# An antibody Fv against a DUF370 domain-containing protein

The surface covered by this antibody, on a DUF370 domain-containing protein from Bacillota, comprised a helical stretch rich in leucine and arginine together with neighbouring strands and loops. All structures and binding outcomes described here were predicted by computer rather than measured.

Target sequence: MFLHVGDDVVVSLKDLILILDLRSAAHAEATRTFLRRCAAEGRVLSGSEANAKSVVVTRDGVHYSPISSLTLMRRANLLRQALPGQLVW

Starting antibody: VH: EVQLVESGGGLVQPGGSLRLSCAASGFTFSDYDMHWVRQAPGKGLEWVGWIEPYRGYTDYADSVKGRFTISADTSKNTAYLQMNSLRAEDTAVYYCARDDDDLDYWGQGTLVTVSS VL: DIQMTQSPSSLSASVGDRVTITCRASQDIRDFLAWYQQKPGKAPKLLIYSTSTLQSGVPSRFSGSGSGTDFTLTISSLQPEDFATYYCQQGSKFPWTFGQGTKVEIK

A model of the two together, with the target as the first chain:
């Protein structure tokens, strides 16, 4: 099962760890630190921080997505109903 | 800038078929899920179905399963609702709507009347 | 299917009144609840998503609250342009379902 995360990018649900909401202030500092580390380590796999609403975190790295975390979570839930521990954040 | 324009509504006899179109502009069509919602005259809103245009996944309300088919042509930025075996209770205004944090943009609607 | 029950079905109110509309889901939908406004002859307009988040361009007199199965839309000071029908909608599980609507009329 594959999650479409924007443009021509899909992610296997098996590789999905979590979805970060870039518009939430509640975790902004920790999220910014994590993403800065990903960039420094060459683990930004796709997408642009410009206009991104969310970040899709996988076991191999992260994808910036123009699609909201709410929408991506709903897509993931619809594709896999039985995928436990799926979190937005 | 975001626009959705439905077309293809009209009068059709019971048992007939009709194809609705939803032309989209002002956004990356393949990134957003699309829904069809209908409203019978003087009644509330009823969800008809959904498509994820990039992957082509669909789902439908039980009342239309097997009779209606949702499709999309990403090269034309257009979603379609093929309606077969139409019944009088399918008479409604049909809206298409974009899903980005729920149904954030709707078309103007197109009226489908199923009558002898 | 998840049934959505709105209350009241209709109400009459004056400009400046505080209006409260409730929506109950037949099962837990977490915060996957949206509110729409519809005026006669027009398409619905999204007001609130995720229970309490205002859509861009929606006046701050609108607010939403609740969680799980019980949700509320509040208009703090009713304006002339707010006379319309309001629908709640759950987006937790297909088929998506709407409440039956609440018509807000001039008293």
């Amino acid at each position: 099962m594959f999650l479409h995360v924007g443009d021509d990018v899909v992610v296997s649900l098996k590789d999905l760890i979590l979805i970060l909401d870039l518009r939430s202030a509640a975790h902004a500092e920790a999220t910014r630190t994590f993403l800065r580390r990903c960039a420094a380590e060459g683990r930004v796999l796709s997408g642009s921080e410009a206009n991104a609403k969310s970040v899709v975190v996988t076991r191999d790295g992260v994808h910036y997505s123009p699609i909201s975390s709410l929408t991506l979570m709903r897509r993931a839930n619809l594709l896999r109903q039985a995928l436990p521990g799926q979190l937005v954040w | 800038e975001v626009q959705l324009v439905e077309s293809g509504g009209g009068l059709v006899q019971p048992g007939g078929s009709l194809r609705l179109s939803c032309a989209a502009s002002g956004f990356t069509f393949s990134d957003y899920d699309m829904h069809w919602v209908r409203q019978a005259p003087g009644k509330g809103l009823e969800w008809v179905g959904w498509i994820e245009p990039y992957r082509g996944y669909t789902d439908y309300a039980d009342s239309v399963k097997g009779r209606f088919t949702i499709s999309a042509d990403t090269s034309k930025n257009t979603a379609y609702l093929q309606m077969n075996s139409l019944r009088a209770e399918d008479t409604a205004v049909y809206y298409c709507a974009r899903d980005d944090d729920d149904l954030d943009y709707w078309g103007q609607g197109t009226l489908v009347t199923v009558s002898s | 299917d998840i049934q959505m029950t709105q209350s009241p079905s209709s109400l009459s109110a004056s400009v400046g009144d505080r209006v409260t509309i409730t929506c109950r889901a037949s099962q837990d939908i977490r915060d996957f609840l949206a509110w729409y406004q519809q005026k006669p002859g027009k398409a619905p307009k999204l007001l609130i998503y995720s229970t309490s988040t205002l859509q861009s361009g929606v006046p701050s007199r609108f607010s939403g609250s609740g969680s799980g199965t019980d949700f509320t839309l509040t208009i703090s000071s009713l304006q002339p342009e707010d006379f319309a029908t309001y629908y709640c909608q759950q987006g937790s599980k297909f088929p998506w379902t709407f409440g039956q609507g609440t018509k807000v009329e001039i008293k």

Numbering is sequential along each chain, not by an antibody convention. At the start, heavy-chain Asp33, Asp100, Asp101 and Asp102 formed salt bridges with target Arg75, Lys53, Arg23 and Arg74, respectively, while aromatic side chains covered the target's leucines. Each mutant was made from the best design so far, called the current lead.

## Heavy-chain p.Tyr54His and light-chain p.Tyr49Leu

Judged against the starting design, this mutant's predicted hold was neither firmer nor looser. In CDR-H2, histidine preserved the tyrosine's packing against target His4 and Asp8 but lost Val10, while neighbouring heavy-chain Arg55 and Tyr57 reached target Phe2. Light-chain framework position 49 only grazed the target with either side chain. Neither substitution was kept.

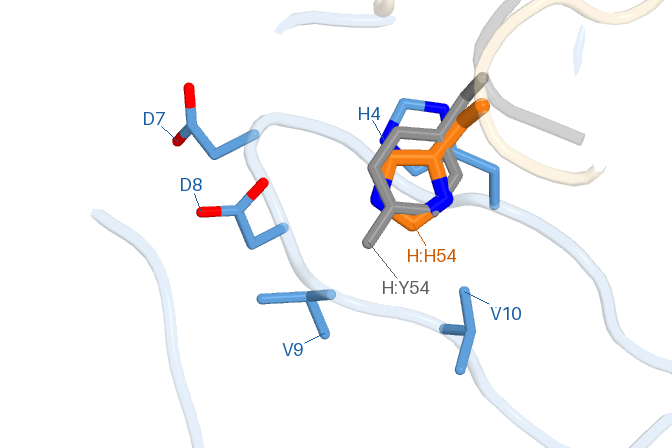
Heavy-chain p.Tyr54His is shown with the old side chain gray, the new one orange, and target residues including His4, Asp8 and Val10 blue. In every panel, a dashed line is a polar contact in that particular model; the text counts only contacts that most of the models share.

## Heavy-chain p.Asp31Gly and light-chain p.Gly91Asn

The binder bearing these substitutions was predicted to engage the target less tightly than the current lead. Asp31 in CDR-H1 had rested against target Gly6 and Ile67 and hydrogen-bonded to the Asp7 backbone; glycine kept only a backbone bond to target Arg75. In CDR-L3, Asn91 exchanged a backbone hydrogen bond to target Arg74 for packing, and light-chain Trp96 lost that arginine. Either change could have been responsible, and both were dropped.

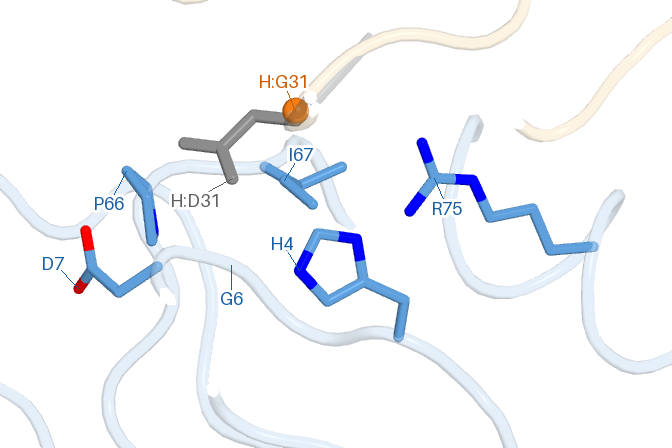
Heavy-chain p.Asp31Gly is shown with target Gly6, Asp7, Ile67 and Arg75.

## Heavy-chain p.Tyr54Leu and p.Asp99Gln

This mutant's modelled engagement remained about steady. Leu54 retained only His4 among the tyrosine's target partners, whereas Gln99 in CDR-H3 turned a glancing contact with target Thr71 into a hydrogen bond. Heavy-chain Asp100 also gained a salt bridge to target Arg23. Gains and losses may have cancelled, and the current lead stood.

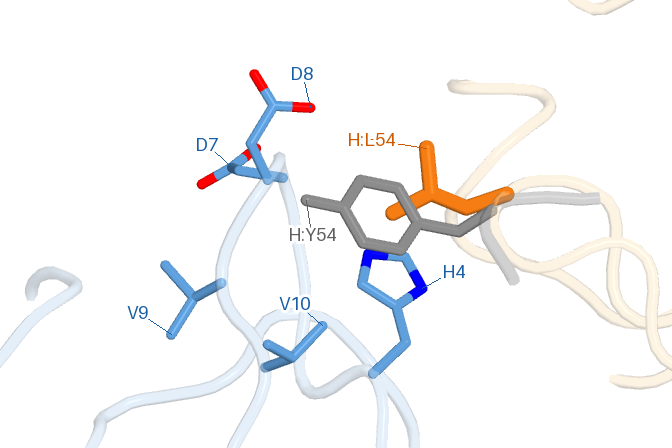
Heavy-chain p.Tyr54Leu appears beside target His4, Asp8 and Val10.

## Heavy-chain p.Glu52Tyr and light-chain p.Phe32His

For this mutant, predicted association was disfavored relative to the current lead. Glu52 in CDR-H2 had lain against target Arg75, and Phe32 in CDR-L1 against target Leu70. The mutant could not be placed reliably on the target, so crowding by the larger tyrosine remained a conjecture. The pair was discarded.

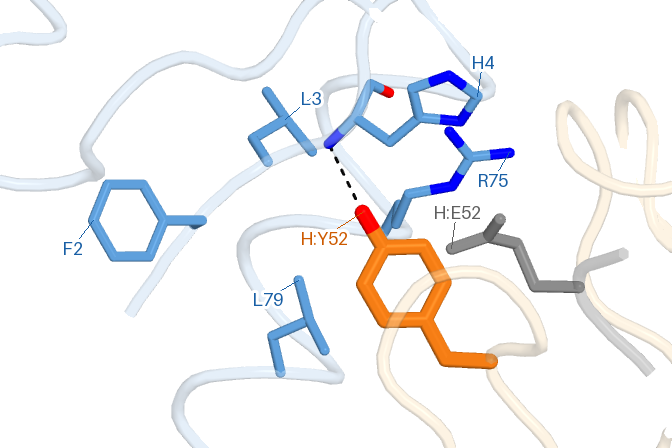
Heavy-chain p.Glu52Tyr is drawn with target His4, Arg75 and Leu79.

## Heavy-chain p.Tyr54Ser and p.Asp102Glu

The computed hold of this mutant was looser than that of the current lead. Serine removed the ring that had covered target His4, Asp8 and Val10, and glutamate lengthened the CDR-H3 side chain paired with target Arg74. Salt bridges depend on reach as well as charge, but without a dependable model of the complex neither explanation could be checked. Neither substitution was retained.

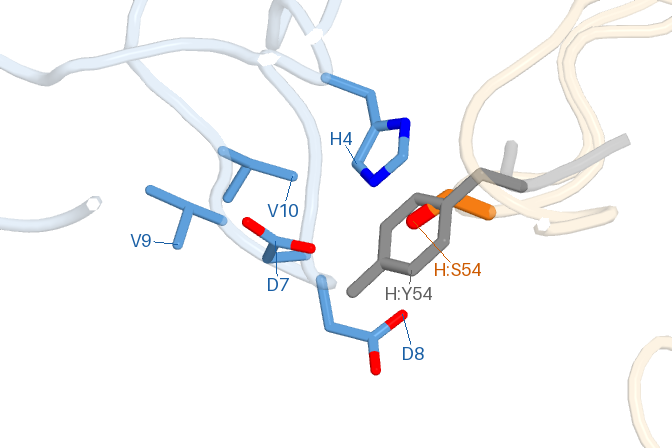
Heavy-chain p.Tyr54Ser is shown near target His4, Asp8 and Val10.

## Heavy-chain p.Asp31Tyr and light-chain p.Gly91Gln

This mutant was expected to engage the target about as tightly as the current lead. Tyr31 hydrogen-bonded to target Asp7 and lay against it and Pro66, relieving a close approach of negative charges. The antibody shifted, however, and target Arg74 lost both its hydrogen bond to light-chain position 91 and its salt bridge to heavy-chain Asp102. New bonds to target Lys53 and Arg23 may have helped compensate. The current lead was unchanged.

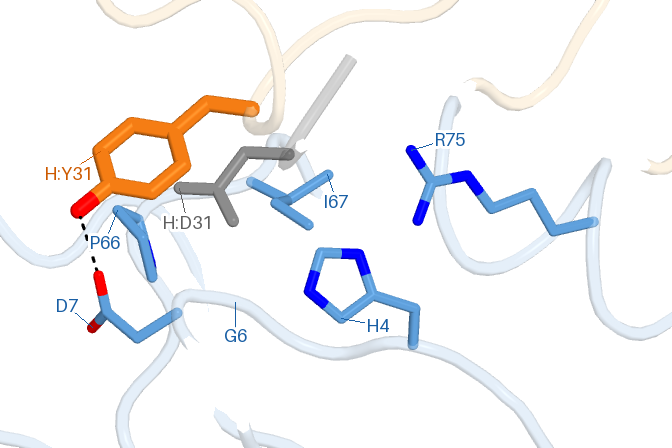
Heavy-chain p.Asp31Tyr appears with target Asp7, Pro66 and Ile67.

## Heavy-chain p.Tyr32Phe and p.Pro53Val

Predicted engagement intensified greatly in this mutant. Tyr32 in CDR-H1 had only brushed target Lys53, Pro66 and Arg75, whereas phenylalanine, lacking the hydroxyl, settled against nonpolar Ile67. Position 53 in CDR-H2 made no lasting contact before or after, but replacing proline may have let the loop adjust. Heavy-chain Arg55 now met target Phe2, and heavy-chain Asp100 hydrogen-bonded to the backbone of target Ser68. The contributions could not be separated, and both substitutions were carried forward.

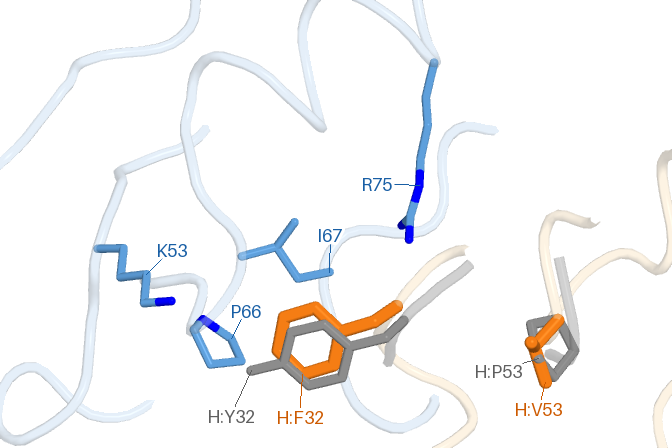
Heavy-chain p.Tyr32Phe and p.Pro53Val are shown with target Lys53, Pro66, Ile67 and Arg75.

## Heavy-chain p.Arg55Ser and light-chain p.Lys93Gln

Association was computed to be less favorable for this mutant than for the new lead. Arg55 in CDR-H2 had lain along target Phe2 and hydrogen-bonded to its backbone, and the short serine did neither. Position 93 in CDR-L3 had no stable partner in either form, which suggested that the arginine was the costlier loss. Although heavy-chain Glu52 gained a salt bridge to target Arg75, the pair was dropped.

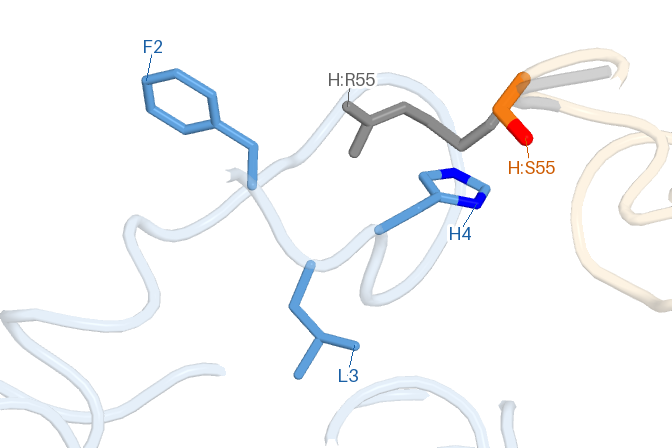
Heavy-chain p.Arg55Ser is drawn beside target Phe2, Leu3 and His4.

## Heavy-chain p.Tyr54Asn

Against the current lead, this mutant's predicted hold was looser. Asparagine hydrogen-bonded to target His4 and Asp8 but gave up the tyrosine's packing against Asp8, and adjacent heavy-chain Arg55 let go of target Phe2. Together with the earlier mutants, this suggested that a ring or a sizeable nonpolar group suited position 54 better than a small polar one. Tyrosine stayed.

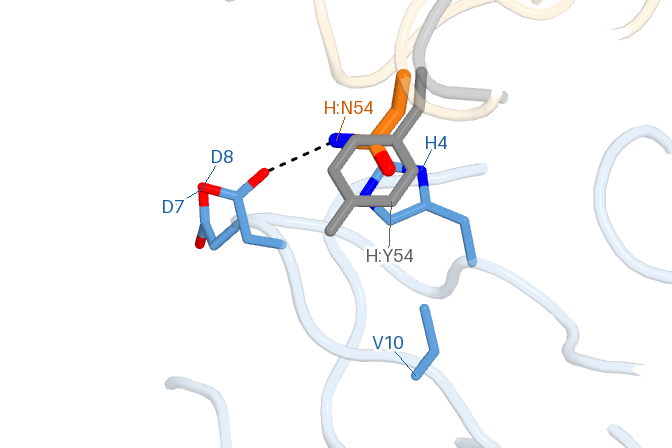
Heavy-chain p.Tyr54Asn is shown with target His4, Asp7, Asp8 and Val10.

## Heavy-chain p.Asp59Asn

The binder bearing this substitution was predicted to engage the target more tightly than the current lead. Neither residue at this CDR-H2 position made a persistent contact with the target, so the contacts did not explain the gain. Asn59 was carried forward.

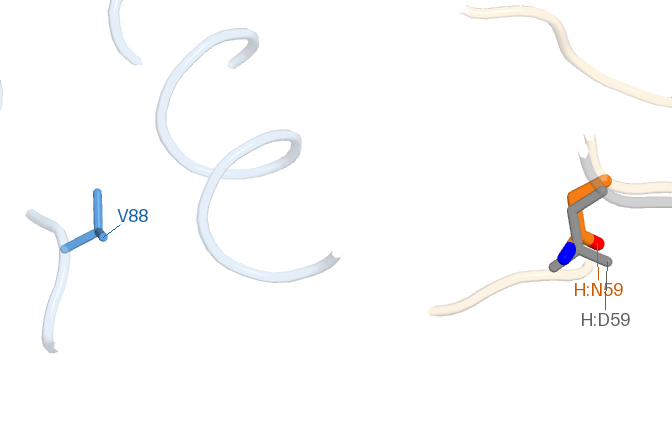
Heavy-chain p.Asp59Asn appears with target Val88.

## Light-chain p.Ser92Ala

Modelled engagement stayed essentially level. This CDR-L3 residue had no steady partner on the target as either serine or alanine, consistent with a dispensable hydroxyl. The current lead kept its serine.

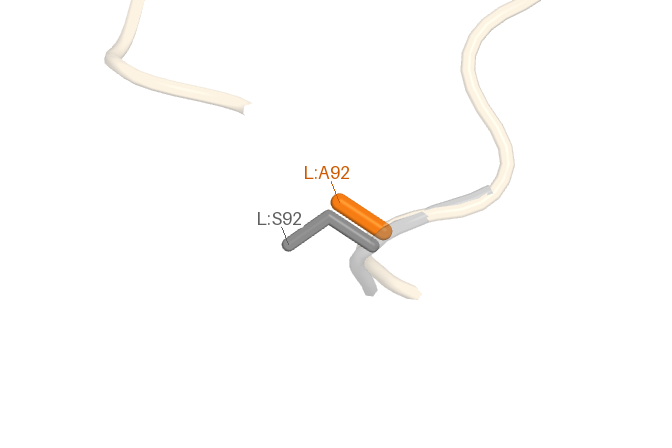
Light-chain p.Ser92Ala is shown with no target residue near enough to be drawn.

## Heavy-chain p.Tyr57Arg and p.Asp99Glu

For the binder carrying this pair, predicted association was disfavored relative to the current lead. Tyr57 in CDR-H2 had leaned on target Leu79, whereas arginine merely skimmed Leu78 and Leu79. Glu99 preserved the salt bridge that Asp99 made to target Arg74 in this lead. A charged group beside leucines was a plausible cause, though it was not tested alone. Both substitutions were set aside.

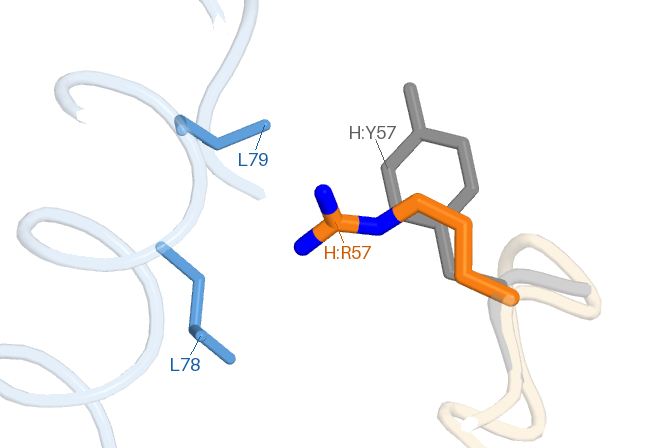
Heavy-chain p.Tyr57Arg is drawn with target Leu78 and Leu79.

## Heavy-chain p.Glu52Gln and light-chain p.Phe32Leu

Judged against the current lead, this mutant's computed hold was firmer. Gln52 lay against target Arg75 as glutamate had, so that contact apparently needed no negative charge. Light-chain Phe32 had covered target Leu70 and Met73, while leucine only grazed Leu70 and Arg74. These contacts did not account for the improvement. Both substitutions entered the lead.

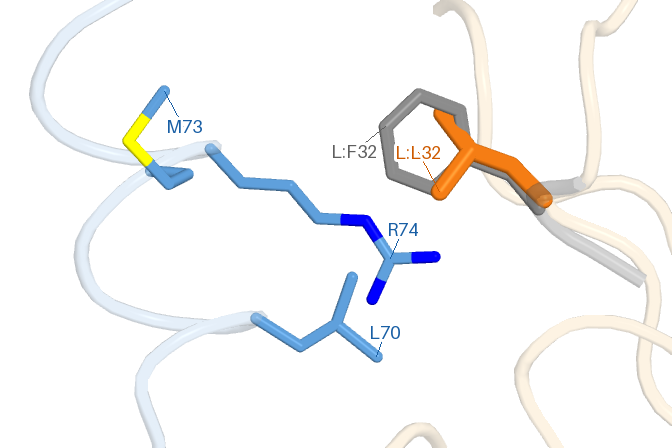
Light-chain p.Phe32Leu is shown with target Leu70, Met73 and Arg74.

## Heavy-chain p.Asp31Arg

This mutant was predicted to engage the target far less tightly than the current lead. Asp31 sat close to target Asp7, so reversing its charge might have seemed attractive, but it also fitted against target Gly6 and Ile67 and bonded through its backbone to Arg75. No trustworthy binding arrangement emerged with arginine. A long cationic side chain may have been unwelcome so near target Arg75, and aspartate was retained.

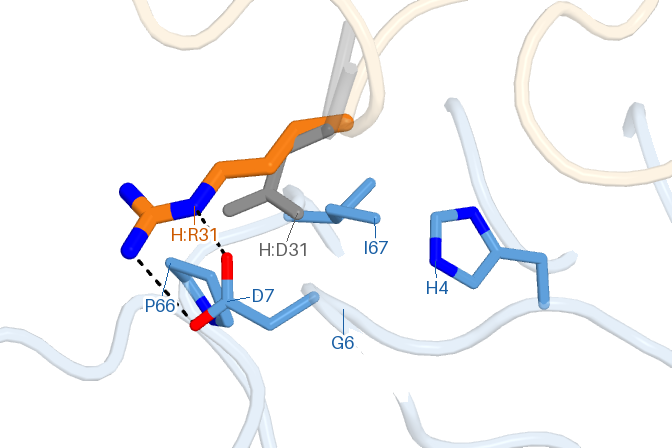
Heavy-chain p.Asp31Arg appears beside target Gly6, Asp7 and Ile67.

## Heavy-chain p.Tyr57Arg and p.Asp99Arg

This mutant's predicted engagement faded sharply. In the current lead, Tyr57 lightly touched target Leu79, and Asp99 brushed target Thr71 and Arg74. The new contacts could not be modelled with confidence. Arg99 may have been repelled by target Arg74, an inference consistent with the milder loss when Arg57 was paired with Glu99 in an earlier lead. Neither substitution was adopted.

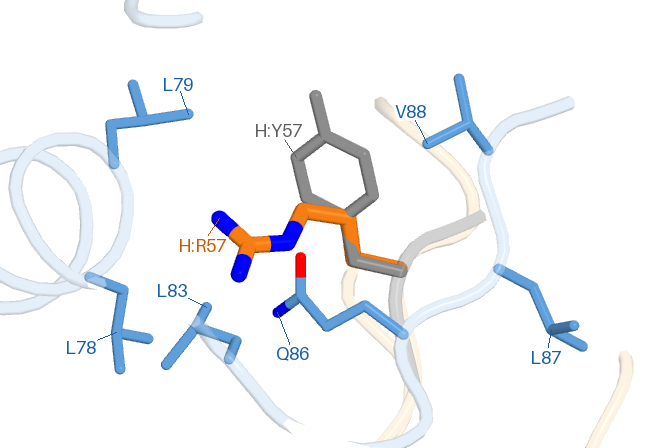
Heavy-chain p.Tyr57Arg is laid onto the earlier design's pose, with target residues including Leu78, Leu79 and Leu83.

## The resulting antibody

The best design combined heavy-chain p.Tyr32Phe, p.Glu52Gln, p.Pro53Val and p.Asp59Asn with light-chain p.Phe32Leu. It was predicted to bind far better than the start, through a confidently modelled interface.

Final antibody: VH: EVQLVESGGGLVQPGGSLRLSCAASGFTFSDFDMHWVRQAPGKGLEWVGWIQVYRGYTNYADSVKGRFTISADTSKNTAYLQMNSLRAEDTAVYYCARDDDDLDYWGQGTLVTVSS VL: DIQMTQSPSSLSASVGDRVTITCRASQDIRDLLAWYQQKPGKAPKLLIYSTSTLQSGVPSRFSGSGSGTDFTLTISSLQPEDFATYYCQQGSKFPWTFGQGTKVEIK

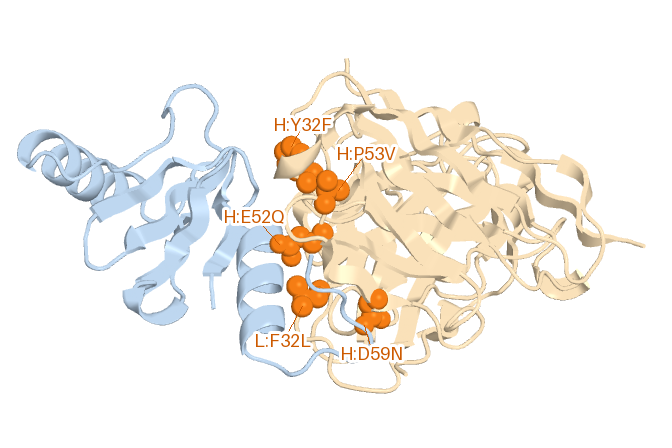
The whole final complex is shown with the target pale blue, the antibody pale orange, and side chains that differ from the start as orange spheres.

## What the target asked of a binder

The predictions favored acidic side chains facing the target's basic ones: heavy-chain Asp33, Asp100, Asp101 and Asp102 opposite target Arg75, Lys53, Arg23 and Arg74. Aromatic packing accompanied these salt bridges, with heavy-chain Trp50 and light-chain Phe94 on target Leu78, light-chain Trp96 on target Arg74, and heavy-chain Phe32 on target Ile67. Light-chain Gly91 added a backbone bond to target Arg74.

Along the target's N-terminal segment, the models favored heavy-chain Asp31, a ring or bulky nonpolar group at position 54, and Arg55 reaching the backbone of target Phe2. Neutral amides suited heavy-chain positions 52 and 59, although Gln52 was tested only with light-chain Leu32, just as heavy-chain Phe32 was tested only with Val53.

The clearest things to avoid were arginine at heavy-chain position 31 and asparagine at 54. Paired substitutions also cast doubt on heavy-chain Gly31, Tyr52, Ser54, Ser55, Arg57 and Glu102, and especially on Arg99, which put a positive charge into the acidic CDR-H3 loop facing a basic surface.